The target is Gp157, with the sequence: MTVKNIRFINGENVIADVVEETEDTITLQDSIVAMPVSEDGVQIGFAPWAPLQDPDIDDLTVAKHHVMYITKPSPSLEEQFNKMFNRIQVQSKKIIMP

The starting design is a 91-residue minibinder: SRDARELVRAVFPELRADPFAEFAAVERPDGGGVARAELFRVWDLREERVTAVQLRLSDRRGREVFARQLPGTELDDEMLEALLRAVDESQ

Backbone model:
Amino acid sequence: MTVKNIRFINGENVIADVVEETEDTITLQDSIVAMPVSEDGVQIGFAPWAPLQDPDIDDLTVAKHHVMYITKPSPSLEEQFNKMFNRIQVQSKKIIMP
Amino acid sequence: SRDARELVRAVFPELRADPFAEFAAVERPDGGGVARAELFRVWDLREERVTAVQLRLSDRRGREVFARQLPGTELDDEMLEALLRAVDESQ
Repeated sequence: MTVKNIRFINGENVIADVVEETEDTITLQDSIVAMPVSEDGVQIGFAPWAPLQDPDIDDLTVAKHHVMYITKPSPSLEEQFNKMFNRIQVQSKKIIMP
Repeated sequence: SRDARELVRAVFPELRADPFAEFAAVERPDGGGVARAELFRVWDLREERVTAVQLRLSDRRGREVFARQLPGTELDDEMLEALLRAVDESQ
């Protein structure tokens, strides 16, 4: 399990498990996007990054030329990520009919 | 409004049920001016922990119509009532 913080050239910060890297691609699992929710950027909300992915498919392959940098998240953030994804259900979207 | 309160009451238990979930959302596609609620825990980079809860409401076109952040990590009845009060005061 290789948890990384990936900054894409479109400005998104994604935390994911990097499971494979080739010359031109990086394959991710369990991706979330980190959204700054305060003006100073210190407070972060997390949401699913690829919510339309088929839930039976684990891999999400991205092109390296969209990546600005990859870095290691803090130990506390990595621990939180592992707790999110060591559960049967971590994040969900549903429709509630009245 | 009644729709906003109903969405808050629907989304709150979804996040509360899993203390490690960071995000929950519910939708009412045939709702009036408010069709979606998102509720998420807020991570503070300096404190390296969850410190707050944020509610976002949007219309059926995805446009944000309300957002509020409340300090605290317990998703108890007091937090639910505070979120409902914040929605009522915004109307």

All structures and outcomes here are computed predictions, and none is a measurement.

The D18L+Q54H candidate's predicted affinity for the target increases. In a binder loop, Asp18 gives up a salt bridge to target Arg87, and on strand 3, Gln54 gives up a faint contact with target Val37. Neither new side chain finds a steady partner, so the contacts do not explain the gain, and neither swap can take the credit alone. This candidate becomes the parent, the design on which further swaps are made.

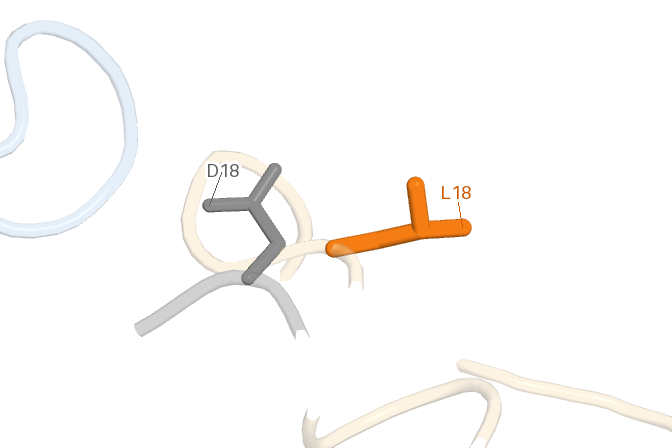
D18L, with the old binder laid onto the new pose, the old side chain gray and the new one orange; target residues, blue in close-ups, are too distant to be drawn here. Throughout, dashed lines are the polar contacts of just the one model drawn; some don't hold up in repeat predictions, and the text doesn't count them.

What P19Y does, basically, is leave predicted binding as it was. The binder's loop residue Pro19 only grazes target Met84, and the much larger tyrosine settles against nothing on the target. The parent keeps proline.

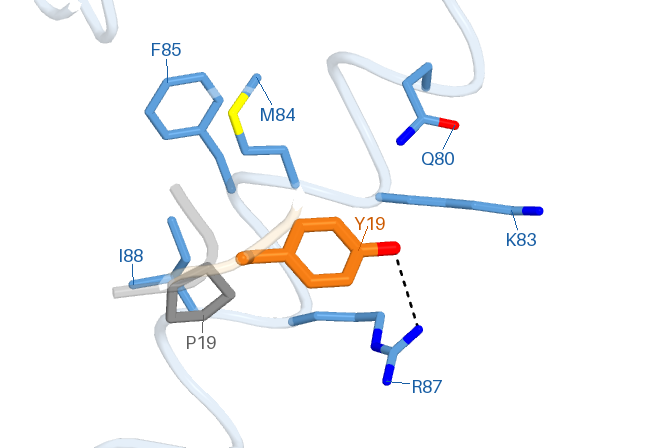
P19Y, shown with target residues including Lys83, Met84 and Arg87.

On a quick pass, F20P seems binding-neutral in the model. The binder's Phe20, in the same loop, rests against target Met84, and proline loses that contact without replacing it. The ring appears to contribute little in this parent, which stays unchanged.

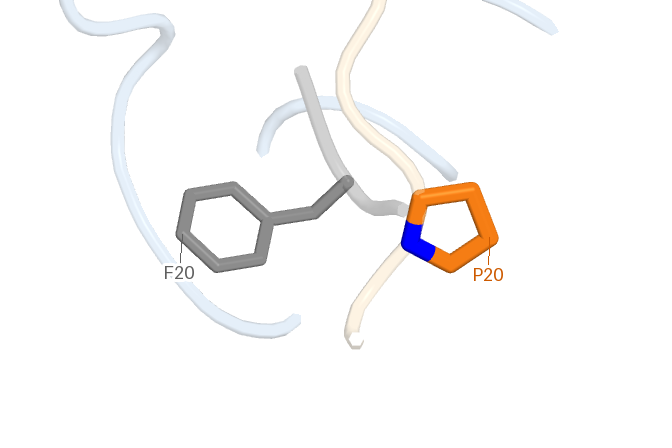
F20P, with the old binder laid onto the new pose and no target residue near enough to draw.

For F20L, the prediction reads affinity-neutral. Leucine lies against target Arg87, whereas phenylalanine meets Met84. Together with the proline result, this suggests that binder position 20 tolerates smaller side chains and depends on no particular partner. Phe20 stays.

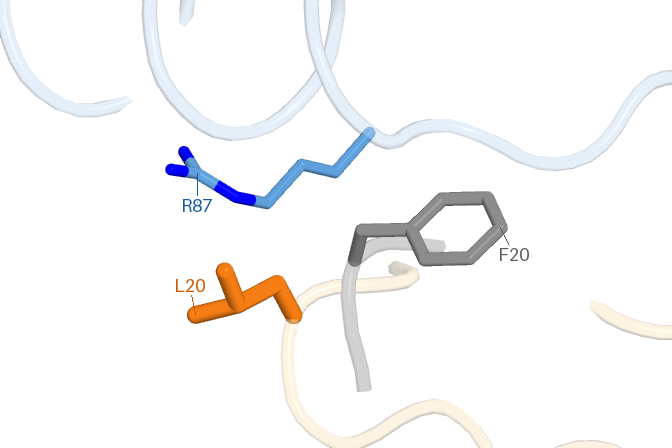
F20L and target Arg87, with the old binder laid onto the new pose.

Q69T is predicted to be favorable for binding. On binder strand 4, Gln69 hydrogen-bonds to target Gln43, while the shorter threonine only brushes Gln43 and Val37. Elsewhere, the binder's Phe40 trades its packing against target Val37 for Phe46. The gain may come from that rearrangement or from how well a beta-branched residue suits a strand. Thr69 is carried forward.

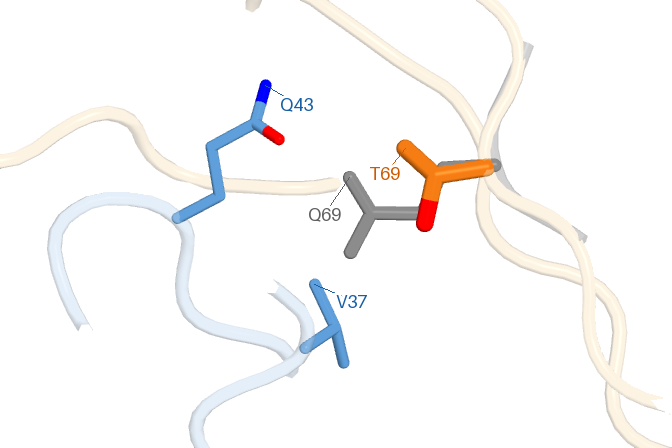
Q69T and target Val37 and Gln43, with the old binder laid onto the new pose.

Within the binder, the F20W+L45F change sharply decreases predicted affinity, and the candidate cannot be placed reliably on the target. In the parent, Phe20 leans on target Lys83, while the loop residue Leu45 makes a backbone hydrogen bond to target Val42 and nestles against Val42 and Ile44. An aromatic ring at 45 could crowd that pairing, but the bulky tryptophan may also be responsible. Both swaps are dropped.

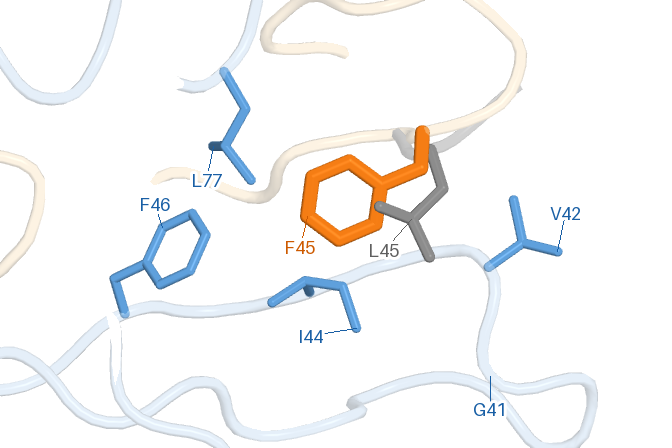
L45F, with the variant laid onto the parent's pose, among target Gly41, Val42, Ile44, Phe46 and Leu77.

The D44R candidate's predicted affinity falls steeply, again with no dependable bound arrangement. Asp44, on binder strand 2, has only glancing contact with target Val42 and Gln43, but it sits between the binder's Trp43 and Leu45, which pair with the target's backbone. A long, positively charged side chain may disturb that stretch. The parent keeps Asp44.

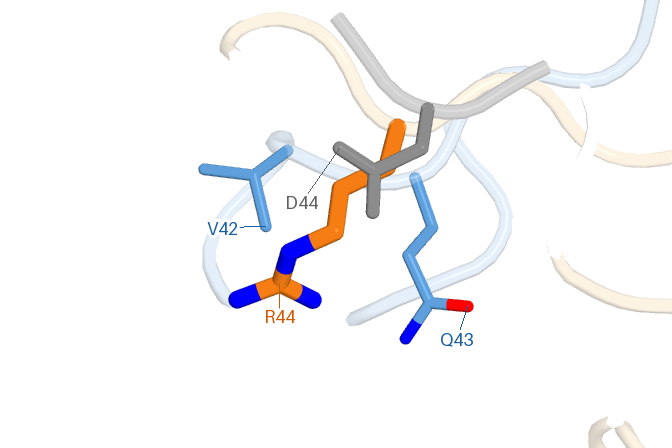
D44R, shown with target Val42 and Gln43.

What L18D does is boost predicted binding. It returns the binder's loop to its starting aspartate, but the salt bridge to target Arg87 does not come back, and neither residue holds a steady target contact. A charged side chain may simply suit an exposed loop better. This hints that Q54H drove the earlier paired gain, although that swap is never tried alone. The new parent carries Q54H+Q69T.

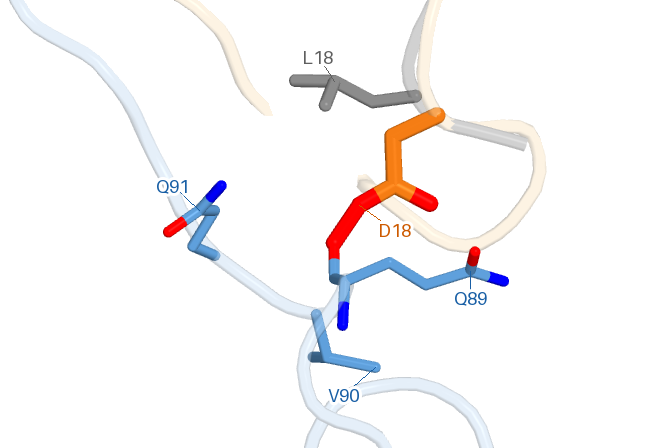
L18D, shown with target Gln89, Val90 and Gln91.

At a glance, A24S seems to hurt modelled binding badly. Neither alanine nor serine at this strand 1 position engages the target steadily. Elsewhere, however, the binder's Phe20 leaves target Lys83, and its Arg46 loses a salt bridge to target Asp40. The effect looks indirect, perhaps because a hydroxyl unsettles the binder's own packing. Ala24 stays.

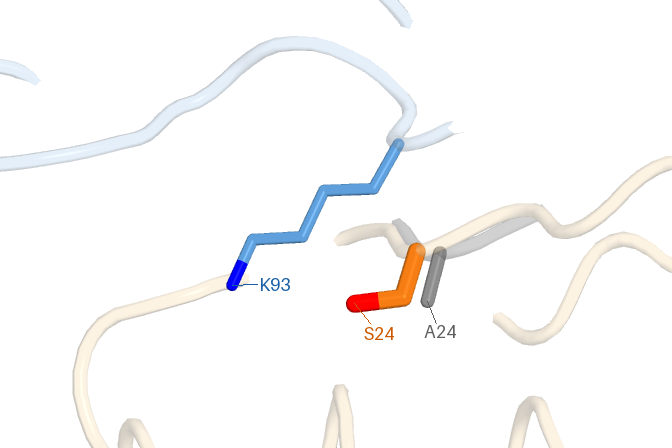
A24S, shown with target Lys93.

A24V is rated strongly affinity-reducing in the prediction. Valine also has no lasting target contact. The binder's Glu14 gains a salt bridge to target Lys93, but its Phe20 parts from target Lys83 and its Trp43 from target Ser76 and Leu77. Since polar and hydrophobic replacements both fare poorly, alanine's small size may be what matters. The parent is unchanged.

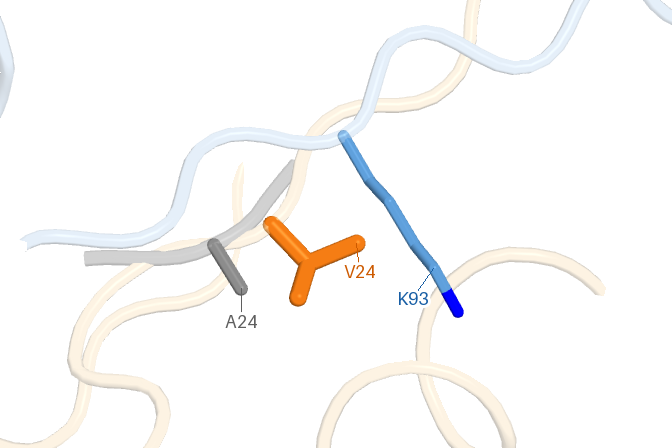
A24V, shown with target Lys93.

A25P is highly unfavorable for predicted binding. Neither the parent's Ala25 nor the proline has a steady target partner, so the contacts offer no explanation. Proline lacks a backbone NH and restricts backbone angles, which could distort binder strand 1. The swap is not kept.

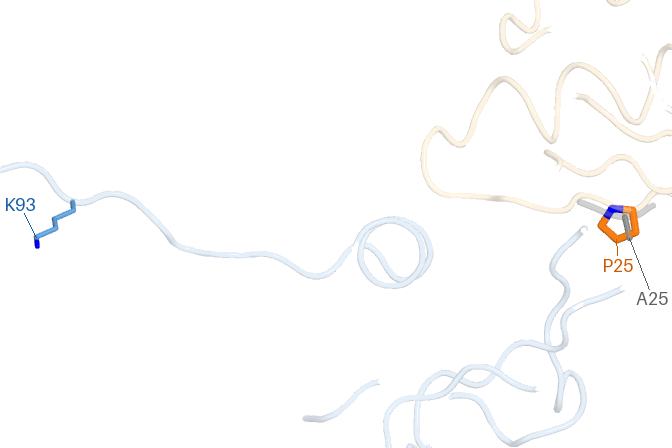
A25P, shown with target Lys93.

In the binder's first helix, the E6R change greatly decreases computed affinity. Glu6 has no stable contact with the target, while arginine reaches target Met97, an added contact that does not account for the loss. Reversing the charge may upset interactions within the binder. The parent keeps Glu6.

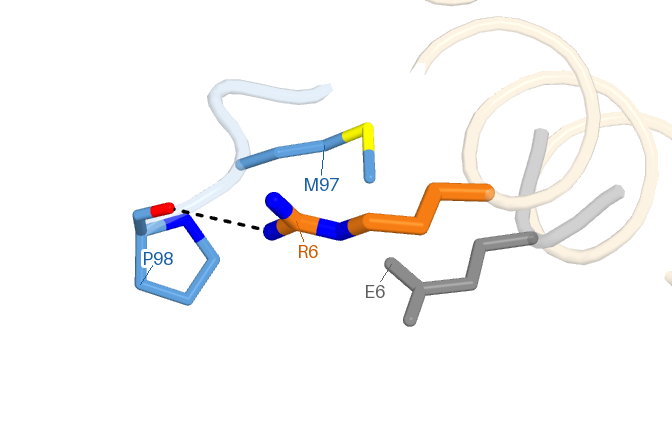
E6R, shown with target Met97 and Pro98.

The E22M candidate's predicted affinity for the target increases. The binder's loop residue Glu22 hydrogen-bonds to target Gln80 and lies against Met84. Methionine gives up the hydrogen bond and packs against target Phe46, Gln80 and Met84, and the binder's Glu48 picks up a hydrogen bond to target Ser74. A flexible, nonpolar side chain probably suits this largely hydrophobic patch better than a carboxylate, which is costly to bury. Met22 joins the parent.

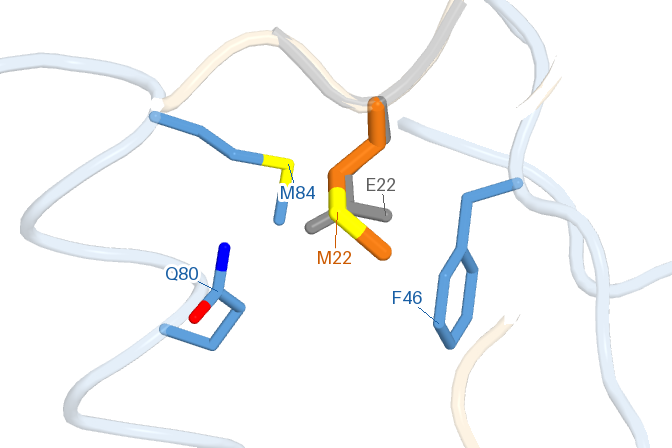
E22M, shown with target Phe46, Gln80 and Met84.

In essence, D44N leaves predicted binding as it was. Like aspartate, asparagine only skims target Val42 and Gln43. The negative charge at binder position 44 therefore seems dispensable, and arginine's penalty more likely reflects its length or positive charge. Asp44 stays.

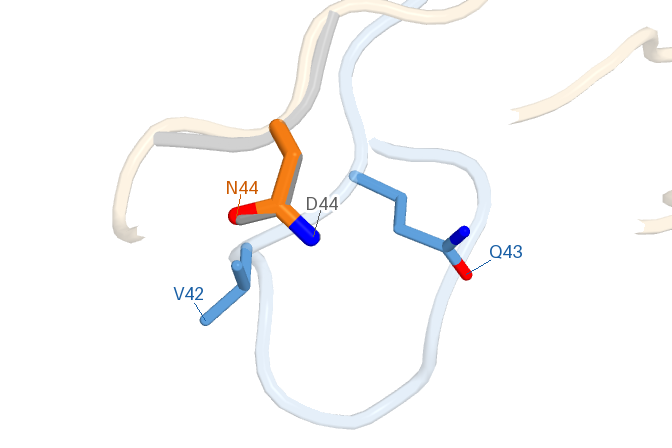
D44N, shown with target Val42 and Gln43.

On a quick look, T69L seems neutral for modelled binding. Leucine turns threonine's light touch on target Val37 and Gln43 into packing against Val37 and Ser38, and the binder's Val42 gains contact with target Ile44. The extra packing brings no advantage, and leucine's equal showing suggests that beta-branching is not required here. The parent keeps Thr69.

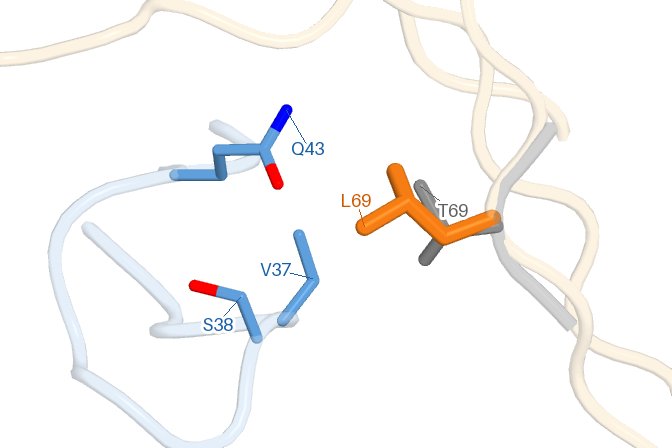
T69L, shown with target Val37, Ser38 and Gln43.

For E48Q, the computed verdict is affinity-neutral. Glu48, on binder strand 3, hydrogen-bonds to target Ser74 and Ser76 and also rests against Ser76. Glutamine retains only the bond to Ser74, so neither the charge nor the Ser76 contact looks essential. Glu48 stays.

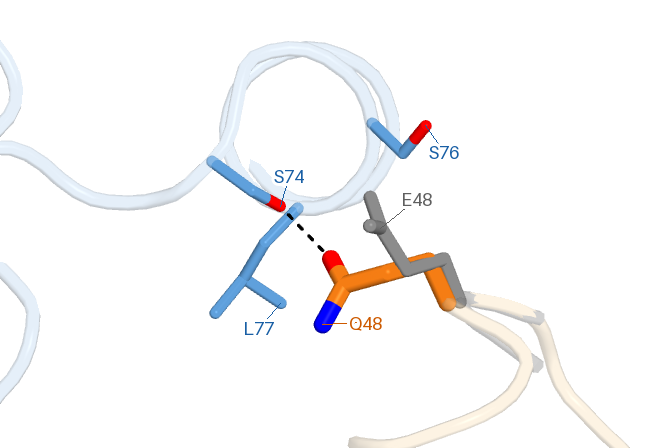
E48Q, shown with target Ser74, Ser76 and Leu77.

Within binder strand 1, the F23Y change does not alter predicted affinity. Either ring sits against target Ala47 and Pro48, which suggests that the aromatic surface does the work and the hydroxyl adds little. The parent keeps Phe23.

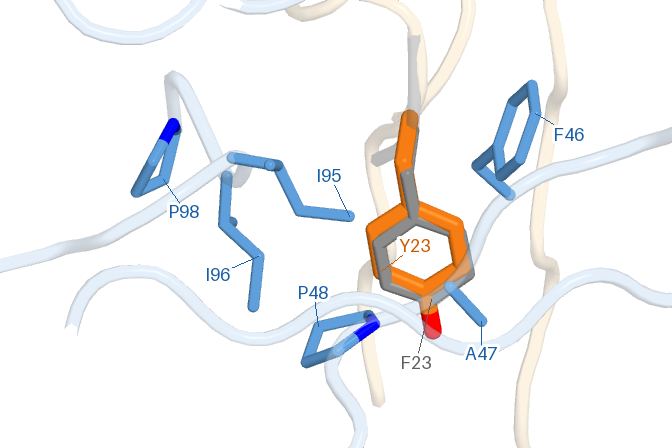
F23Y, shown with target residues including Phe46, Ala47 and Pro48.

The best design overall carries E22M+Q54H+Q69T. It ranks far above the start in predicted binding, and its interface is modelled with confidence. Its sequence is: SRDARELVRAVFPELRADPFAMFAAVERPDGGGVARAELFRVWDLREERVTAVHLRLSDRRGREVFARTLPGTELDDEMLEALLRAVDESQ

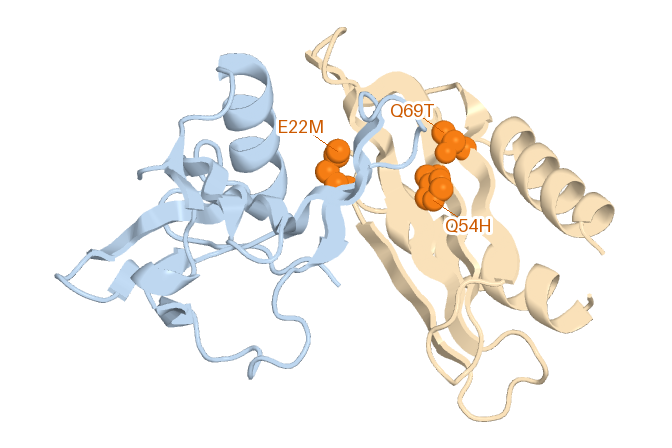
The whole final complex, with the target pale blue, the binder pale orange and the side chains that differ from the start as orange spheres.

The predictions favor a binder that pairs with the target's backbone and covers the neighboring hydrophobic surface. The binder's Trp43 and Leu45 make backbone hydrogen bonds to target Ile44 and Val42, respectively. The tryptophan ring spans target Phe46 and the helical residues Ser76, Leu77 and Gln80, while the leucine covers Val42 and Ile44. Beside them, the binder's Phe40 meets target Met35, Gly45 and Phe46, its Val42 meets target Val37 and Gln43, and its Arg46 lies along target Val42. None of these binder positions is varied alone, so their importance is inferred from the modelled contacts.

Around that core, the predictions favor methionine over glutamate at binder position 22, facing target Phe46 and Met84. They accept phenylalanine or tyrosine at 23, a hydrogen-bonding glutamate or glutamine at 48, and threonine or leucine at 69. The binder's His54 ends up against target Val37, although its own contribution is uncertain. Aspartate is preferred to leucine at 18, while 19 tolerates tyrosine and 20 tolerates smaller side chains.

The predictions disfavor enlarging the binder's Ala24, placing proline at 25, placing arginine at 6 or 44, and enlarging 20 and 45 together. Several of these positions have little or no contact with the target, so a residue that looks idle at the interface is not necessarily free to change.